Interviewer: The target is the fibrinogen alpha/beta/gamma chain coiled-coil domain from Penicillium roqueforti.

Target sequence: MRQALSPDPVVFNDSHQAWANSEGTTLLETLKTLSQAVKDLQKRADTQGQDIQDTNKSLKDTQKQPEDTQKTLEEAQNTLENTQIDLEEAQKGLIKYERTFDAHTIEYN

Starting minibinder: MSEEELLKKIEEIIELNEELAELSGENAKLAGKIADAYDEAIETGDPAKVRPRPRRLIKKMRRNAEKQQKIPEEIRERLR

In silico complex, binder last:
Amino acid sequence: MRQALSPDPVVFNDSHQAWANSEGTTLLETLKTLSQAVKDLQKRADTQGQDIQDTNKSLKDTQKQPEDTQKTLEEAQNTLENTQIDLEEAQKGLIKYERTFDAHTIEYN
Amino acid sequence: MSEEELLKKIEEIIELNEELAELSGENAKLAGKIADAYDEAIETGDPAKVRPRPRRLIKKMRRNAEKQQKIPEEIRERLR
């Protein structure tokens, strides 16, 4: 006859046990942070695309009336600089998110 | 520089911006799918079974961002 198991109270009946201990709790908080960070990245990518299209509308208007060309090119340069900064930040974040997720999961090919 | 040459450079910049914006739109869609995958992992407690696989989607976004990063230098060259 056995003894009753002395169950680990921090690991219980969650069918996956991923959230049941301090490492699982840290993973859960990390995934919530990653989900929000990627949602912020989605919004930034949408805004970036819209800003670029707005710039193209101005450039197309300038082709029809070129007297404003210098101003429109300066605005296009500013949009380009902001786009490049956002892309660099997105690249760094994506590398971090990939490494963080892989540390806690097994991926299928 | 003639006005005709400047307008031709502007057309080339418009085309490069269209490619840049198309990749931005694709990345917004991928980011939405990645966020959905992370939310599913949170809800189920089983991140290893989540589909689509976030790792594959992140790699696609990284490749798109790498393509995008080449475009600003091309545009700067035309603005010179």

Designer: All structures and outcomes here come from computation, not experiment.

Interviewer: Quick sanity check on Y38V with T44Y in the binder: predicted gain, loss, or wash?

Designer: A wash. In the first helix, Tyr38 lies against the target's Leu31, Leu34, Ser35, Val38 and Phe101, while the smaller valine reaches only Leu31 and Ser35. Position 44 has no lasting contact either way. New contacts from the second helix may compensate. The start remains the running best.

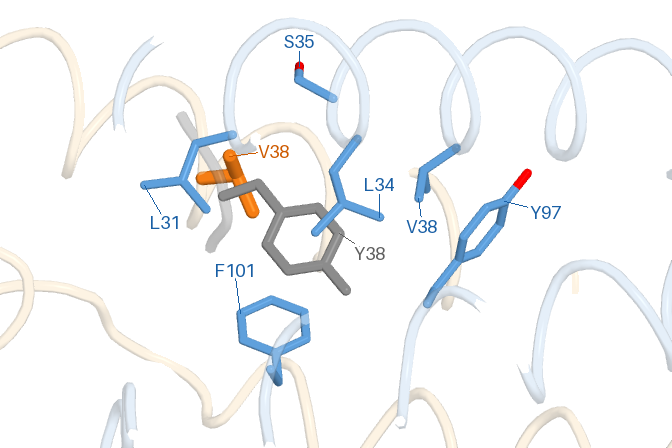
Y38V near target Leu31, Ser35 and Phe101, with the old side chain gray, the new one orange and target residues blue. In every panel, a dashed line is a polar contact in that particular model; some don't hold up in repeat predictions, and the text doesn't count them.

Interviewer: Is L6T expected to weaken or strengthen binding?

Designer: Neither; the prediction is steady, so Leu6 stays. It rests against the target's Thr69, which the shorter threonine only grazes. That contact near the binder's tip seems to matter little.

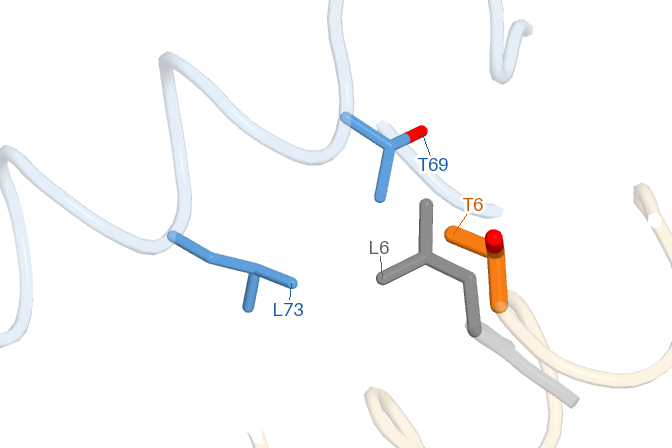
L6T beside target Thr69 and Leu73.

Interviewer: What does I14N do to the modelled strength of the complex?

Designer: It weakens it greatly, and we keep Ile14. Midway along the first helix's opening half, this isoleucine nestles against the target's Asn56, Leu59 and Lys60, with a backbone hydrogen bond to Asn56. With asparagine, no reliable binding arrangement emerges. A polar amide probably cannot replace that hydrophobic packing.

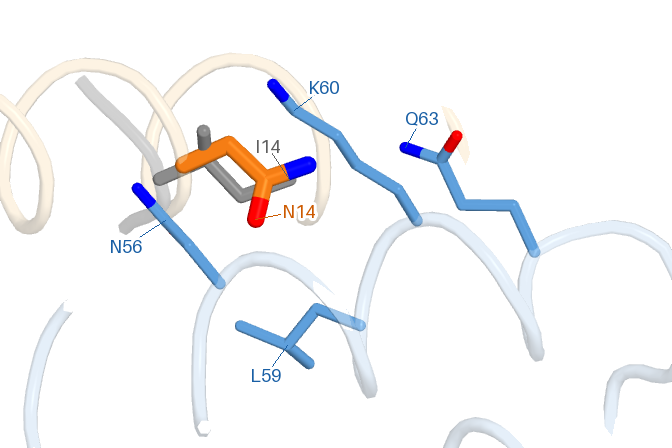
I14N among target Asn56, Leu59, Lys60 and Gln63.

Interviewer: Is E3N predicted to be deleterious to binding?

Designer: No, it is neutral, and is not kept. The binder's Glu3 merely brushes the target's Pro66, and asparagine makes no lasting contact, so there is little to lose.

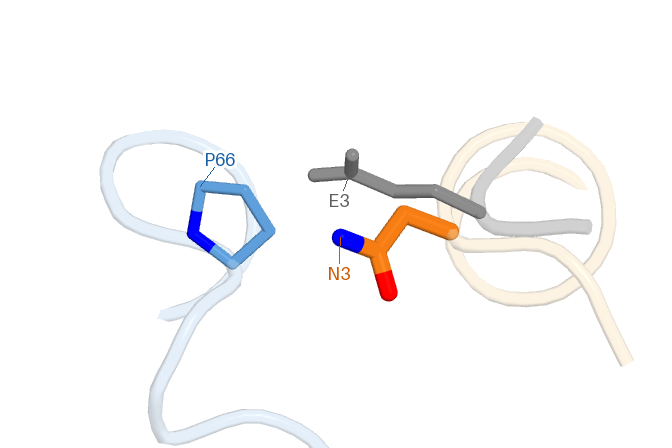
E3N near target Pro66.

Interviewer: A28K with G32K: gain, loss, or wash?

Designer: A predicted wash, so neither is kept. In the first helix, Ala28 touches the target's Ala45 and hydrogen-bonds through its backbone to Gln42. Lysine trades these for packing and a salt bridge with the target's Asp46, perhaps an even exchange. Position 32 only skims Gln42 before and after.

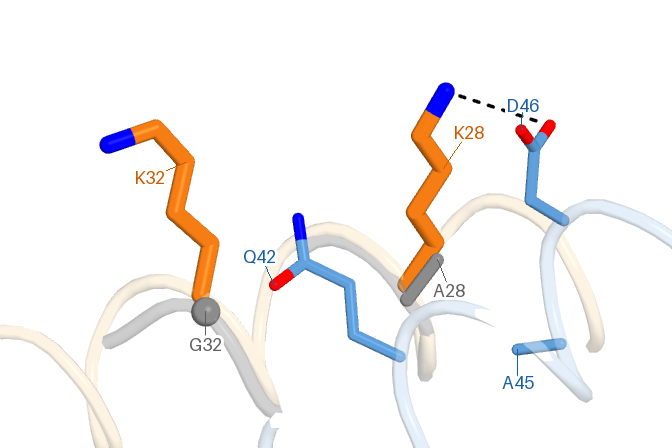
A28K and G32K facing target Gln42, Ala45 and Asp46.

Interviewer: Do A41G and R55L together weaken or strengthen binding?

Designer: Neither; computed binding holds steady, and the running best stands. In the second helix, Arg55 forms salt bridges with the target's Glu98 and Asp102. Leucine loses them but still leans on Glu98, suggesting the charge is dispensable. Position 41 has only glancing contact as alanine or glycine.

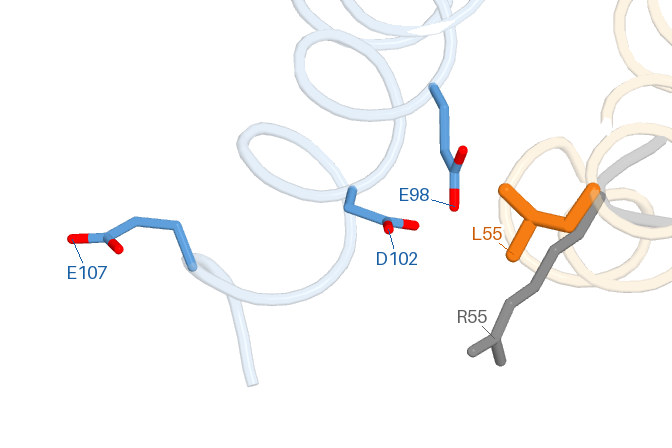
R55L near target Glu98, Asp102 and Glu107.

Interviewer: What do R76A and L79M do to the strength of the complex?

Designer: Nothing notable in the prediction, so both are dropped. Near the binder's C-terminus, Ala76 loses arginine's hydrogen bond to the target's Gln84, which may be worth little when water competes for it. Methionine, hydrophobic like Leu79, preserves contact with the target's Leu73 and Gln77.

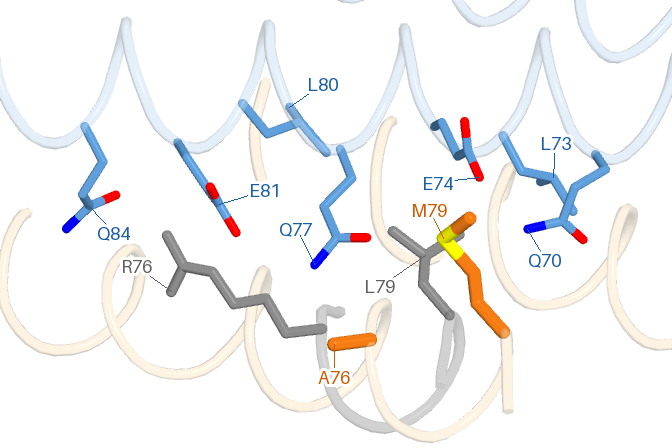
R76A and L79M along target Leu73, Gln77 and Gln84.

Interviewer: Is A28Y with G32N deleterious to binding?

Designer: Yes, the predicted loss is large, and both are discarded. Tyr28 presses against the target's Gln42 and Asp46, giving up alanine's contact with Ala45 and backbone bond to Gln42. Asn32 gains a hydrogen bond to Gln42, but distant contacts disappear. A rigid ring may fit worse than flexible lysine did, though neither substitution can be blamed alone.

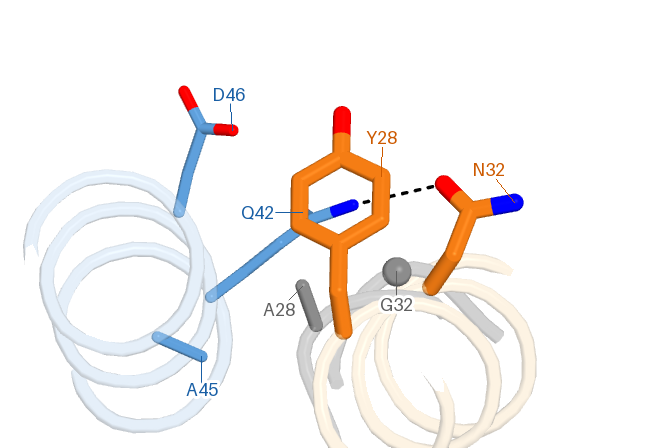
A28Y and G32N facing target Gln42, Ala45 and Asp46.

Interviewer: Quick check on I34K with R62L: gain, loss, or wash?

Designer: A predicted loss, so the start still leads. Lys34 keeps isoleucine's contact with the target's Val38 and adds a salt bridge to Glu98. In the other helix, Leu62 loses arginine's bridge to that glutamate and its contact with the target's Leu94, touching Gln91 and Ile95. Placing charge beside a valine could be costly, as could shortening residue 62; the pair doesn't separate them.

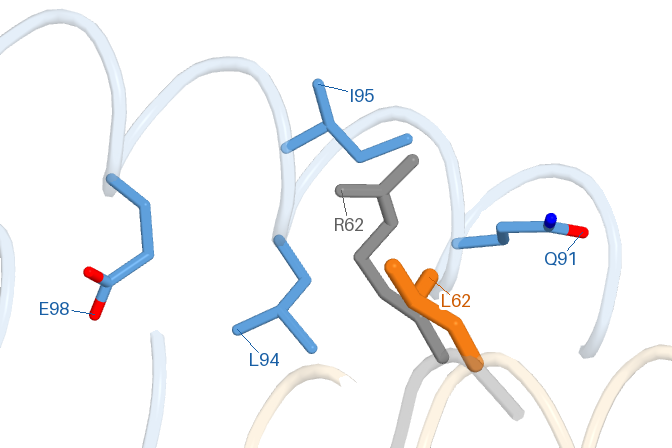
R62L beside target Gln91, Leu94, Ile95 and Glu98.

Interviewer: Do A48L and R55K weaken or strengthen binding?

Designer: Neither; it's steady in the model, and they aren't kept. Early in the second helix, Leu48 reaches the target's Leu27 and Tyr108, where alanine only grazed Tyr108. Lys55 retains the salt bridge to the target's Asp102 but not to Glu98. The added hydrophobic contact brings no evident net benefit.

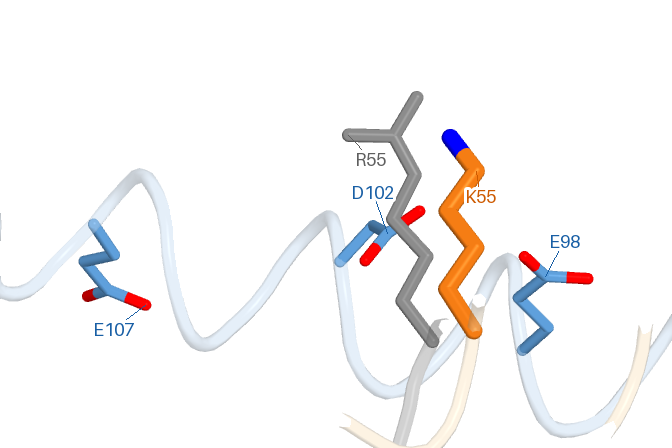
R55K near target Glu98, Asp102 and Glu107.

Interviewer: What do E18Q and D46N do to the complex?

Designer: Nothing notable to its predicted strength, so the running best is unchanged. The binder's Glu18 pairs with the target's Lys60, whereas glutamine hydrogen-bonds to Gln53, and one polar contact apparently substitutes for another. Position 46, in the binder's loop, stays clear of the target.

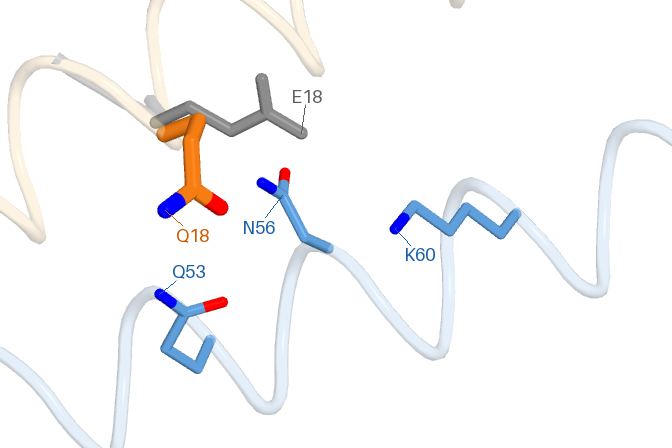
E18Q near target Gln53, Asn56 and Lys60.

Interviewer: Is P72I deleterious to binding?

Designer: No, it is predicted to be advantageous, and this design becomes the running best. Pro72, in the second helix, touches the target's Leu80 and Gln84. Isoleucine keeps both and also reaches Thr83. It probably fills the space better, and it restores a helical backbone hydrogen-bond donor that proline lacks.

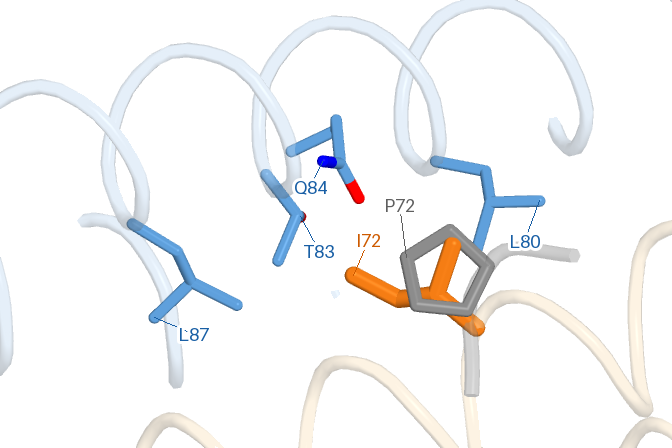
P72I against target Leu80, Thr83, Gln84 and Leu87.

Interviewer: Adding A48E and A65I: gain, loss, or wash?

Designer: A predicted gain, and both join P72I in the running best. Ala65 touches only the target's Gln91, while isoleucine extends to Leu87 and Ala90, nonpolar neighbours that suit it. Position 48 has no lasting contact before or after. That makes Ile65 the likelier cause, although it isn't tested alone.

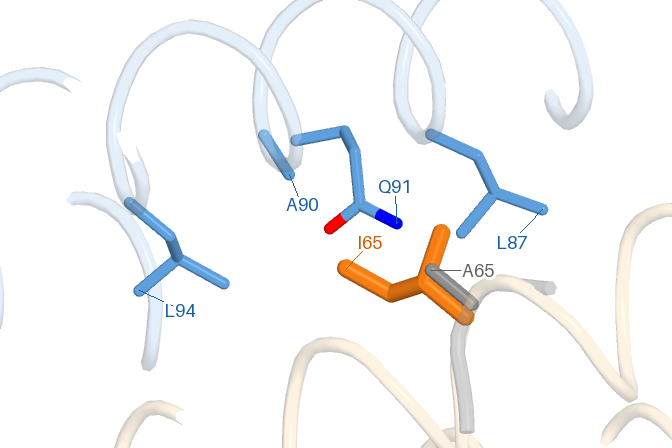
A65I against target Leu87, Ala90, Gln91 and Leu94.

Interviewer: Do D39P and I72V weaken or strengthen binding?

Designer: Neither; the prediction is steady, so Asp39 and Ile72 stay. Proline loses aspartate's hydrogen bond to the target's Ser35 and salt bridge to Lys39. Valine touches the target's Leu80 but no longer Thr83 or Gln84. Those losses don't explain the outcome, though new contacts with the target's Tyr97 may offset them. With valine tolerated, removing proline may account for part of the earlier gain at 72.

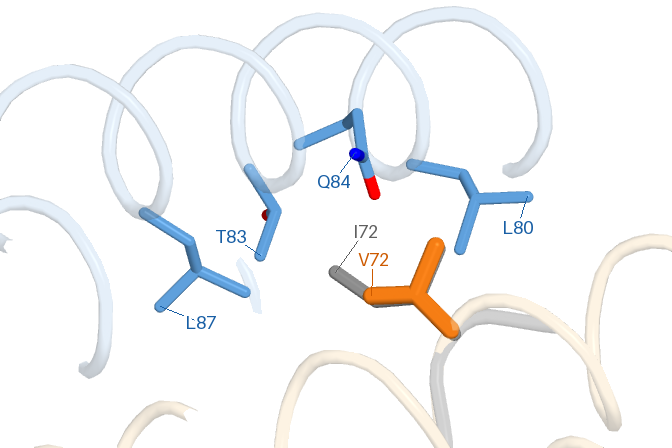
I72V near target Leu80, Thr83, Gln84 and Leu87.

Interviewer: What do P54I and E74K do to the strength of the complex?

Designer: They strengthen it in the prediction, and both enter the running best. Pro54 has no lasting target contact, but isoleucine settles against the target's Phe101, a good hydrophobic partner. Another proline also leaves the second helix. Position 74 stays off the interface, so Ile54 is the more plausible contributor, though the pair cannot prove it.

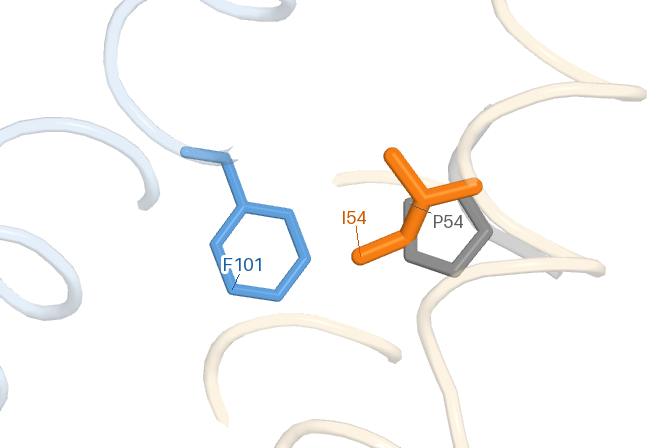
P54I beside target Phe101.

Interviewer: Is I42V deleterious to binding?

Designer: No, it is computed to be neutral, and Ile42 stays. At the end of the first helix, both side chains contact the target's Leu28, Leu31 and Lys32, so the extra carbon seems unnecessary.

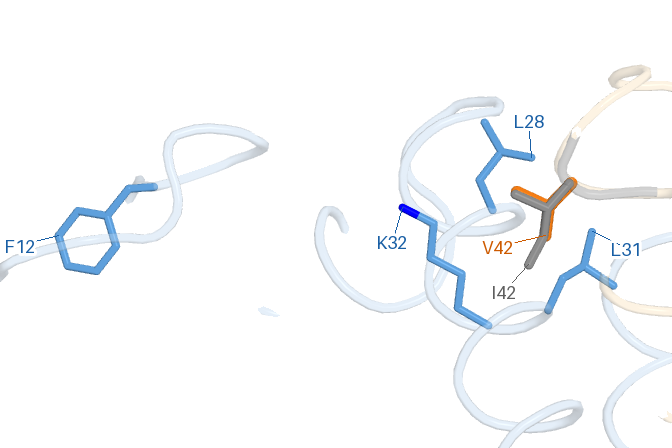
I42V among target Phe12, Leu28, Leu31 and Lys32.

Interviewer: Which design is best overall?

Designer: The one carrying A48E, P54I, A65I, P72I and E74K. It has a confidently modelled interface and is predicted to bind far better than the start.

Final sequence: MSEEELLKKIEEIIELNEELAELSGENAKLAGKIADAYDEAIETGDPEKVRPRIRRLIKKMRRNIEKQQKIIEKIRERLR

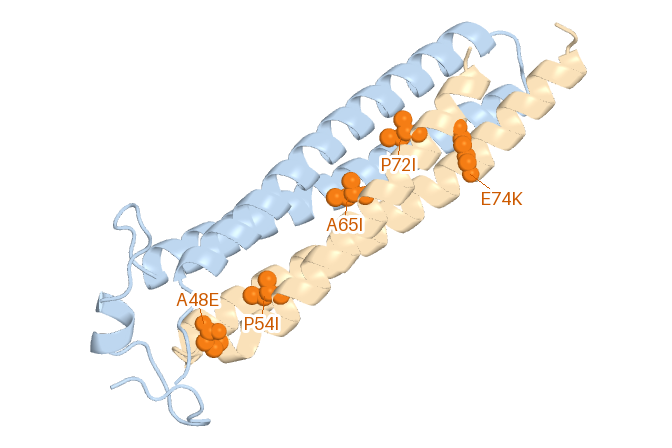
The final complex, with the target pale blue, the binder pale orange and side chains that differ from the start as orange spheres.

Interviewer: What does this target want from a binder?

Designer: The predictions favor hydrophobic side chains along both binder helices. In the first, keep Ile14 against the target's Asn56, Leu59 and Lys60, and isoleucine or valine at 42 against its Leu28 and Leu31. In the second, they favor isoleucine at 54 by the target's Phe101, at 65 by Leu87 and Ala90, and at 72 by Leu80 and Thr83. Only the gain at 72 is isolated, and valine there is tolerated alongside D39P.

Binder positions 3 and 6 look forgiving, as do the polar contacts at 18, 39, 55 and 76, and simply adding a salt bridge is no assurance of a gain. The predictions argue against a polar residue like asparagine at 14, the pairs A28Y with G32N and I34K with R62L, and leaving prolines at 54 and 72, where isoleucine can reach more of the target.